# Mutating a minibinder against N-acetyldiaminopimelate deacetylase

Target, N-acetyldiaminopimelate deacetylase from Bacillus licheniformis: MKLDELAAIRRDLHQIPELGFQEYKTQAYLLNHLAKHPEGRIEIEKWRTGLFVKVKGTAPEKILAYRADMDGLSIREDTGYSFSSVHQDRMHACGHDFHMTIALGIIDHFVRHPVKQDLLFLFQPAEEGPGGAEPMLESDLFKKWEPSMITALHIAPELPVGTIGTKSGLLFANTSELVIELEGKGGHAAYPHLAEDMVVAASSLVTQMQSIVARNVDPLDSAVITIGTITGGSAQNIIAQEARLEGTIRTLSPASMEQVKKRIEAMVRGLETAYQCSGKVSYPAAYYQVCNSSDLVEDFMQFVSENGLAEVVRSKEAMTGEDFGYMLKKYPGFMFWLGVDSPYGLHHAKLQPKEEALETAVRVMTAYFSSKAN

Starting binder, 63 residues: GEELSPSERRRLKRERQREFERLIREAIRDGDHEEVARLNSEAFTRGLMNEEIRDLMRKFIFQ

The two are predicted to dock like this:
């Protein structure tokens, strides 16, 4: 598939961003594109708003998989493109239009140039929320078409076109949302001895939780607990009967995430005793780390470099939340950054990835799968 | 038996296609985006895609 064809597909998808598990037009677009392939060359199974697309091998013994996410974000596009989003306050501001386009380009190549093994393409809904990777992984379709390895890419605004970046081991950190709700006995501000003050309790908890990072997390590991909002109370002369904390947890290891959560919950239980209140801790969204299979990603980087397919750089770990990590928890594989040279970053209303990168990605992945799937 | 003539097979396929065209148009008019997607998917898996269904889907997606 030529660059102008890839760009046209990307521009079509860019116009129709849809939120997680509401990607109806996106799924229809993908199906209509895939319907143009010769009968019998692909098998397609619908999973909620996503798709499993298997390109048949000539003598398959195993399945190699590739994942592309589908959803857009609640962002009003401000790029000025003639192909800007036609959906009010929705934009592909994380490059998922690129990811899907690249997958279609790879599919097109292997429909025309079959390899020995089956290739499985996962069009995954709801990456940005509420999280599609884990439930998709648990589906009967994933069990039916179990891959021996799985790959994905993500666009990187800060890297030049023609560059890919990745590393062995940890690429993206573990992340979790954190909500703490406190409820106690309120009262009149003049009579504090008759009440339990939830503003005081919440303030104490916010500062107390920082000791988890300093004193409980291994000094050779890294964790961040950020409380972004604290709310409580109704009026200056009323002792607050409730308070709410909203924040995030980010760690470089799953063990530290588990330890941080246990310590937060223990501190809330202690707070309940100290302030005679009740506390509820919840984690509305959580993303498992993206940890690359070292042997596979080192082989991939060497293959790309030796064949002059793209410039290869070794990346640093990032604190980016990405739910592809759930798939890598179960199957060997890797993720890499694709350079797109945008002056504006991910989740920005002016994100402007260069479309030439579509051709780089298709070239890299078709060469790689040709090497590994024969 | 089950072995229809080539002309009978073509006639039945066209009738099924017209049925999907009607159902898709109705779902679009009703604003039922999930049903439009379901019908398109079913037409694909049953080998019933044609230019009219593709045209309906282009209008649905972009209009």
């Amino acid at each position: 598939m030529k660059l102008d064809e890839l760009a046209a597909i990307r521009r079509d998808l860019h116009q129709i961003p849809e939120l997680g598990f509401q990607e109806y037009k996106t799924q229809a677009y993908l199906l209509n594109h895939l319907a143009k392939h010769p009968e019998g060359r692909i098998e397609i199974e619908k999973w909620r708003t996503g798709l499993f697309v298997k390109v048949k091998g000539t003598a398959p013994e195993k399945i190699l998989a590739y994942r592309a996410d589908m959803d857009g974000l609640s962002i009003r596009e401000d790029t000025g493109y003639s192909f800007s989003s036609v959906h009010q306050d929705r934009m592909h501001a994380c490059g998922h239009d690129f990811h899907m386009t690249i997958a279609l380009g790879i599919i097109d190549h292997f429909v025309r140039h079959p390899v020995k093994q089956d290739l499985l393409f996962l069009f995954q809904p709801a990456e940005e929320g509420p999280g599609g990777a884990e439930p998709m992984l648990e589906s009967d379709l994933f069990k039916k078409w179990e891959p021996s390895m799985i790959t994905a890419l993500h666009i990187a605004p800060e890297l030049p076109v023609g560059t890919i970046g990745t590393k062995s081991g940890l690429l993206f950190a573990n992340t979790s949302e954190l909500v703490i709700e406190l409820e106690g006995k309120g009262g009149h501000a003049a009579y504090p001895h008759l009440a339990e003050d939830m503003v005081v309790a919440a303030s104490s908890l916010v500062t107390q939780m920082q000791s988890i990072v300093a004193r409980n997390v291994d000094p050779l590991d890294s964790a961040v607990i950020t409380i972004g909002t604290i709310t409580g109370g109704s009026a200056q002369n009323i002792i607050a009967q409730e308070a709410r904390l909203e924040g995030t947890i980010r760690t470089l290891s799953p063990a530290s995430m588990e330890q941080v959560k246990k310590r937060i919950e223990a501190m809330v239980r202690g707070l309940e005793t100290a302030y005679q209140c009740s506390g509820k801790v919840s984690y509305p969204a959580a993303y498992y780390q993206v940890c690359n299979s070292s042997d596979l990603v080192e082989d991939f980087m060497q293959f790309v470099s030796e064949n002059g397919l793209a410039e290869v750089v070794r990346s640093k770990e990032a604190m980016t939340g990405e739910d592809f990590g759930y798939m890598l928890k179960k199957y060997p594989g890797f993720m890499f950054w694709l350079g797109v040279d945008s002056p504006y970053g991910l989740h920005h209303a002016k994100l402007q990835p260069k479309e030439e990168a579509l051709e780089t990605a298709v070239r890299v992945m078709t060469a790689y799968f040709s090497s590994k799937a024969n | 038996g089950e072995e229809l003539s080539p002309s009978e097979r073509r006639r039945l396929k066209r009738e099924r296609q017209r049925e999907f065209e009607r159902l898709i148009r109705e779902a679009i008019r009703d604003g039922d985006h999930e049903e439009v997607a379901r019908l398109n998917s079913e037409a694909f898996t049953r080998g019933l895609m044609n230019e009219e269904i593709r045209d309906l889907m282009r209008k649905f997606i972009f209009q």

The site lay mainly along the target's helical stretch from Tyr24 to Lys36, bordered by Asp12, Gln15 and Ile16 and by the strand residues Ile44 and Lys46. The binder faced it with its second and third helices. All structures and outcomes here were computed, not measured, and real binding may differ.

## E34K, M49Y and F62M

Binder Glu34 lay against target Tyr24, loop residue Met49 grazed target Asn32 and Ala35, and Phe62 nestled among target Asp12, Gln15, Ile16 and Tyr29. Predicted affinity decreased relative to the starting design. No reliable pose emerged, and the three mutations' effects could not be separated.

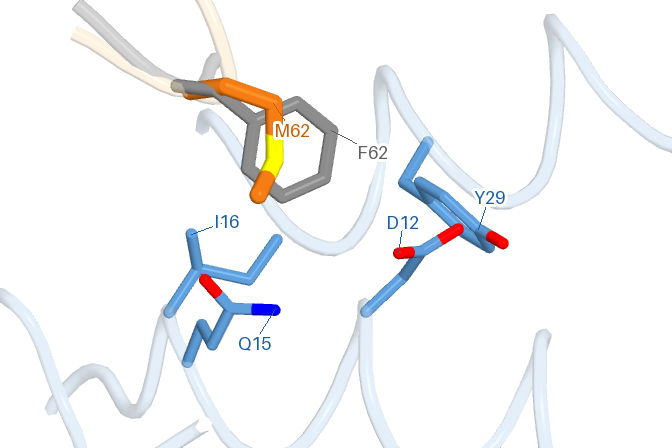
F62M beside target Asp12, Gln15, Ile16 and Tyr29, with the old side chain gray, the new one orange and target residues blue. The close-ups each come from a single predicted structure, whose polar contacts are dashed; the text follows the consensus of the predictions, so the two can differ.

## E34I, F44V and F60Q

Binder Glu34 met target Tyr24, Phe44 covered target Ala35 and Ile44, and Phe60 rested on target Lys25. The modelled complex was likely looser than the starting one. Its geometry was uncertain, but removing two aromatic rings may have cost nonpolar contact.

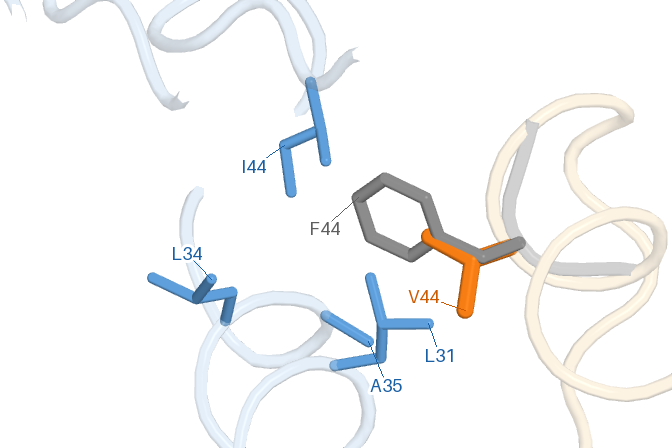
F44V with target Leu31, Leu34, Ala35 and Ile44.

## E34D

This candidate shortened binder Glu34, on helix 2 beside target Tyr24, while keeping its charge. The predicted hold was weaker than the starting design's. The binder could not be placed reliably, suggesting that negative charge alone was insufficient here.

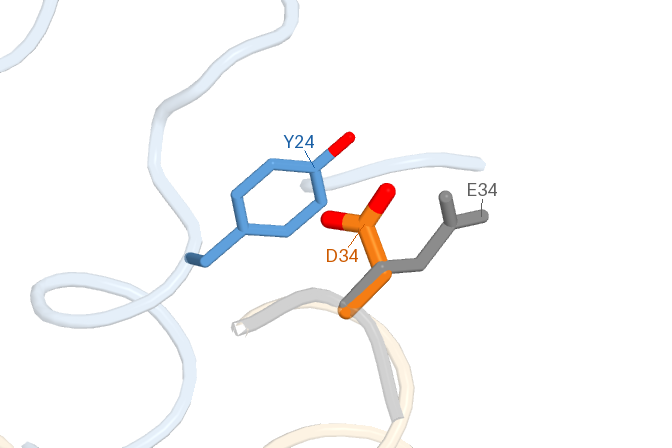
E34D beside target Tyr24.

## E34G, R38E and F60V

Binder Glu34 and Phe60 contacted target Tyr24 and Lys25, respectively, while Arg38 just reached target Lys46. Computed affinity fell below that of the start. No dependable arrangement was found. Glycine may have destabilized helix 2, and the new glutamate could have repelled target Lys46.

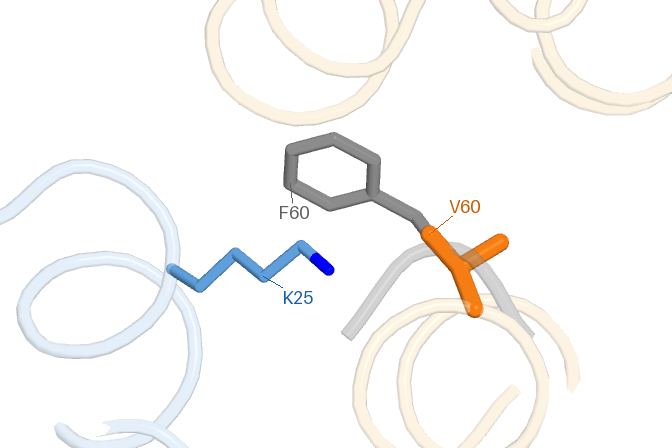
F60V beside target Lys25.

## A37K, I61M and F62W

Binder Ala37 touched target Tyr24. On helix 3, Ile61 sat against target Ile16, Ala28 and Tyr29, sharing Ile16 and Tyr29 with binder Phe62. The complex was predicted to be looser than at the start. Its pose was unresolved, though longer or bulkier side chains may have crowded these surfaces.

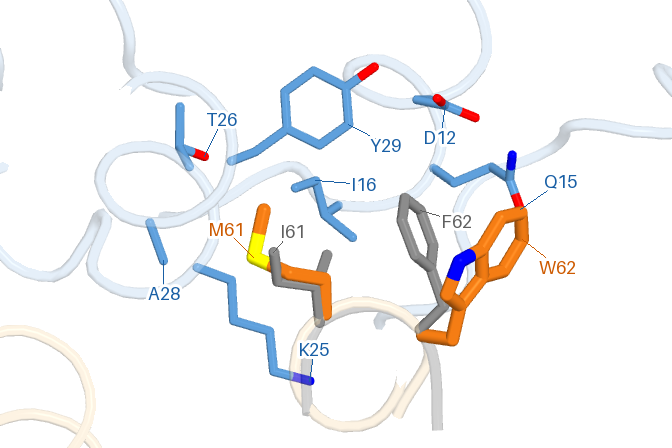
F62W and I61M with target Asp12, Gln15, Ile16, Ala28 and Tyr29.

## F62L

Leucine replaced the binder ring lying among target Asp12, Gln15, Ile16 and Tyr29. The expected hold was weaker than the starting design's. No trustworthy pose resulted. Since leucine is also hydrophobic, the ring's size or flat shape probably mattered.

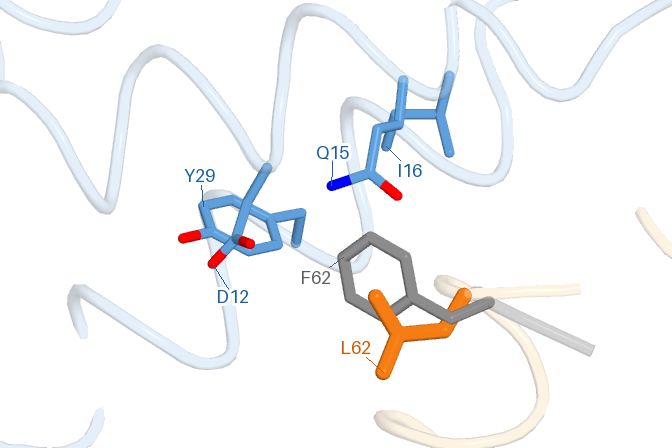
F62L with target Asp12, Gln15, Ile16 and Tyr29.

## A37I, S41D and M49F

Binder Ala37 met target Tyr24, Ser41 skimmed target Leu31 and Lys46, and Met49 brushed target Asn32 and Ala35. Predicted affinity was roughly maintained, so the start remained the best design so far.

Binder Ile37 still touched target Tyr24, Asp41 formed a salt bridge with target Lys46, and Phe49 settled onto target Asn32 and Ala35. Elsewhere, binder Arg54 reached target Asn32 and Lys36, and Arg58 paired with target Asp12, while Glu34 lost target Tyr24. The contacts did not explain why these additions brought no net benefit.

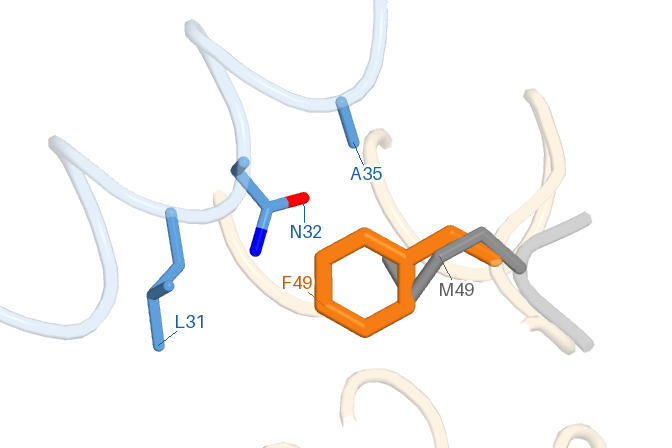
M49F with target Leu31, Asn32 and Ala35.

## R38M, F44T and F62Y

Binder Arg38 grazed target Lys46, Phe44 covered target Ala35 and Ile44, and Phe62 occupied the patch around target Ile16. The computed complex was likely looser than the starting one. Its arrangement was unclear; losing the ring at position 44 or burying a hydroxyl at 62 could have contributed.

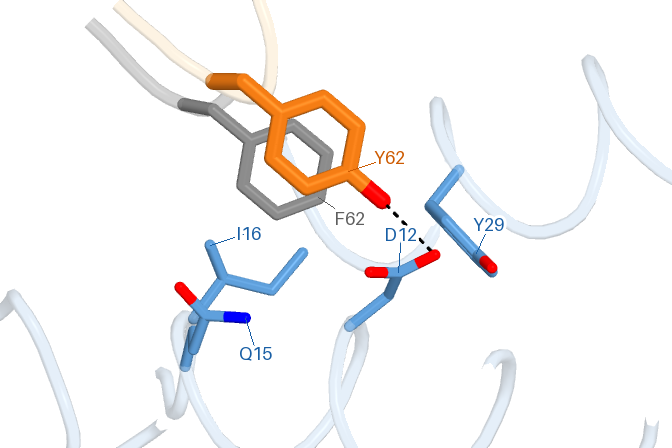
F62Y with target Asp12, Gln15, Ile16 and Tyr29.

## E34Q

Binder Glu34, against target Tyr24, became a neutral amide of similar length. The modelled hold was weaker than at the start, with no reliable placement. Together with E34D, this suggested that both length and charge mattered. Contact with target Tyr24 was an incomplete explanation, since an earlier candidate had lost it without a net penalty.

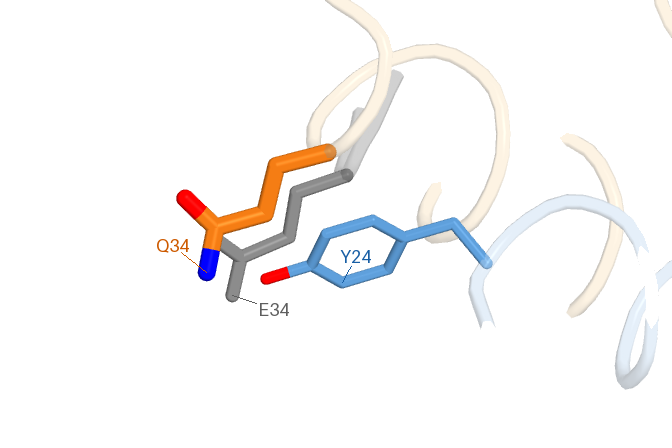
E34Q beside target Tyr24.

## E34D, R38K and I61L

Binder Glu34 touched target Tyr24, Arg38 brushed target Lys46, and Ile61 met target Ile16, Ala28 and Tyr29. Expected affinity decreased from the start, and the pose was indeterminate. E34D had been unfavorable alone, so the other two mutations could not be judged.

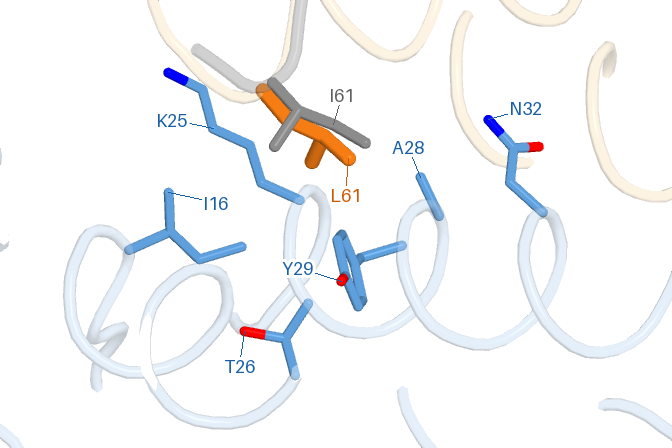
I61L with target Ile16, Lys25, Ala28 and Tyr29.

## F60W

Binder Phe60, on helix 3, rested on target Lys25. With tryptophan there, the complex was predicted to be far tighter than the starting one, and this became the best design so far.

Binder Trp60 lay against both target Tyr24 and Lys25 and made a backbone hydrogen bond with Lys25. Binder Ile61 also gained contact with that lysine. The larger indole probably seated the helix better by spanning the aromatic ring and the lysine's hydrocarbon stem. F60W was carried forward.

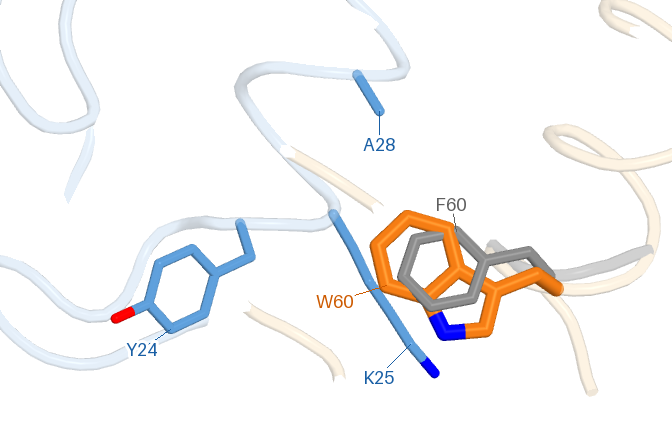
F60W with target Tyr24, Lys25 and Ala28.

## R38F, F44W and R58H

In the F60W design, binder Phe44 covered target Leu31, Ala35 and Ile44, while Arg38 and Arg58 only skimmed target Lys46 and Asp12, respectively. The predicted hold was essentially unchanged, and the mutations were not kept.

Binder Trp44 retained target Ala35 and Ile44 but not Leu31, Phe38 remained marginal, and His58 had no consistent partner. Position 44 apparently tolerated another aromatic ring, and neither arginine seemed essential.

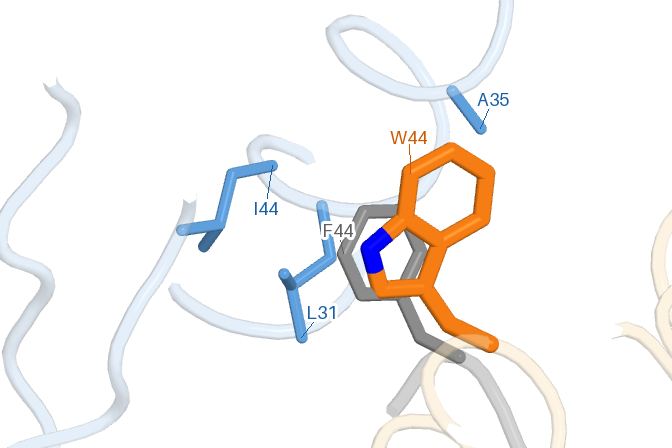
F44W with target Leu31, Ala35 and Ile44.

## A37M, I61V and F62Y

Binder Ala37 touched target Tyr24, Ile61 met target Ile16, Lys25, Ala28 and Tyr29, and Phe62 filled the adjoining patch. Computed affinity dropped sharply relative to the F60W design. No credible pose emerged. Valine may have left a gap, or the added hydroxyl may have fitted poorly, but no mutation was isolated.

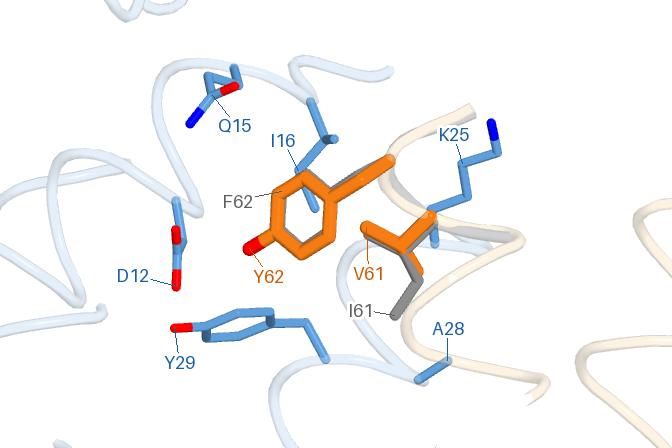
I61V and F62Y with target Asp12, Gln15, Ile16, Lys25, Ala28 and Tyr29.

## T45Q

Binder Thr45, on helix 2, had no lasting contact with the target. The modelled complex was likely no different in strength from the F60W design, which was retained. The longer glutamine only grazed target Lys46, probably too lightly to matter.

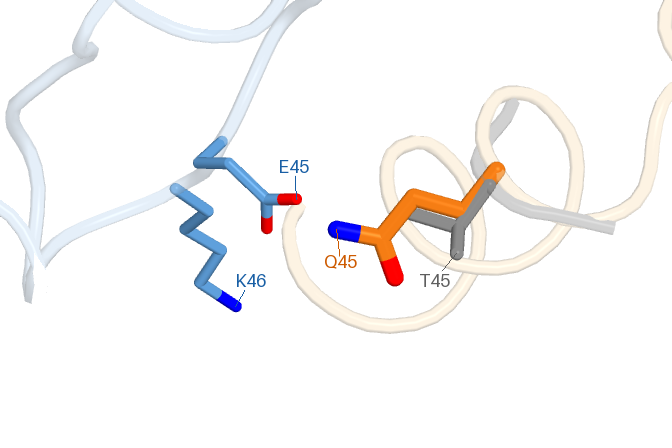
T45Q beside target Glu45 and Lys46.

## H33D, M49F and R54W

Binder His33 lightly touched target Tyr24 and Lys25, while Met49 in the loop and Arg54 on helix 3 brushed target Asn32. The predicted hold was far stronger than with F60W alone, and all three mutations joined the best design so far.

Binder Asp33 now rested on target Tyr24, Phe49 on target Asn32 and Ala35, and Trp54 on target Asn32, Ala35 and Lys36. The two rings plausibly formed a shared cover over this part of the target helix. M49F had appeared earlier in a neutral combination, so it may have depended on its partners, and no single mutation could be credited.

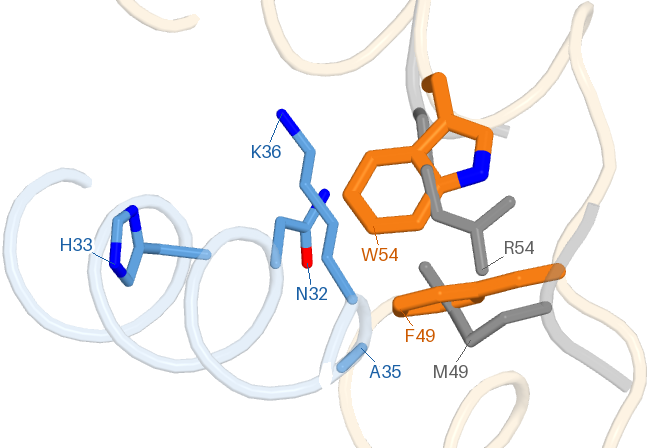
R54W and M49F with target Asn32, His33, Ala35 and Lys36.

## F44L, F49L and W60H

Binder Phe44 covered target Leu31, Ala35 and Ile44, Phe49 met target Asn32 and Ala35, and Trp60 spanned target Tyr24 and Lys25. Predicted affinity decreased greatly against the best design so far, and the candidate was dropped.

Binder Leu44 lost target Ile44, Leu49 made only glancing contact, and His60 kept target Lys25 but lost Tyr24 and the hydrogen bond. Binder Ser41 gained packing and a hydrogen bond with target Lys46, apparently too little to offset the smaller side chains.

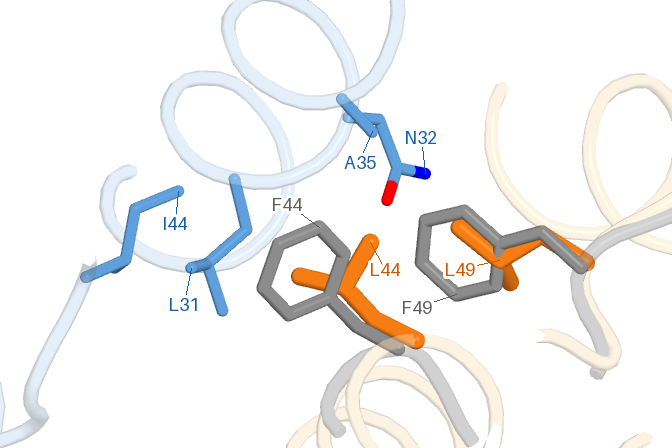
F44L and F49L with target Leu31, Asn32, Ala35 and Ile44.

## The design with H33D, M49F, R54W and F60W

The best design overall, predicted to bind far more tightly than the start: GEELSPSERRRLKRERQREFERLIREAIRDGDDEEVARLNSEAFTRGLFNEEIWDLMRKWIFQ

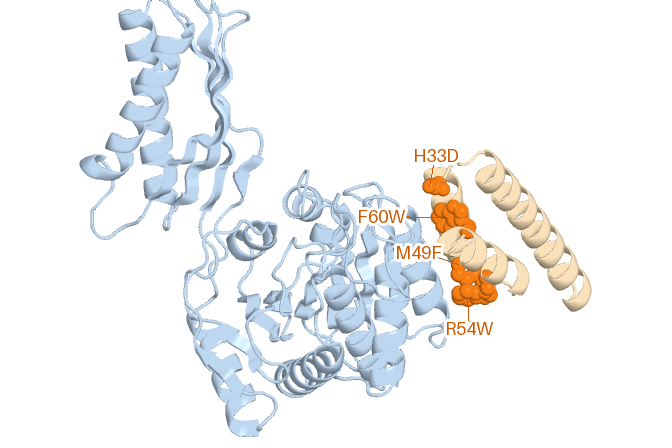
The whole final complex, with the target pale blue, the binder pale orange and side chains differing from the start as orange spheres.

## What this target wants from a binder

The predictions favored broad aromatic side chains along the target helix. The clearest case was binder Trp60 over target Tyr24 and Lys25. Binder Phe49 and Trp54, around target Asn32 and Ala35, were favored as a group with Asp33 beside target Tyr24. Binder position 44 accepted phenylalanine or tryptophan against target Ala35 and Ile44.

They also favored keeping binder Glu34 and Phe62, where even conservative single mutations lowered predicted affinity. Binder Ile61, against target Ile16 and Tyr29, appeared worth preserving, although it was changed only in combinations. Binder Ala37 stayed on target Tyr24, while Asn40 hydrogen-bonded to target Asn32 and Met57 lay against it; the latter two were never varied.

The predictions disfavored combinations that shrank the interface rings, and gave little reward for peripheral changes near target Lys46, even in a candidate that added a salt bridge.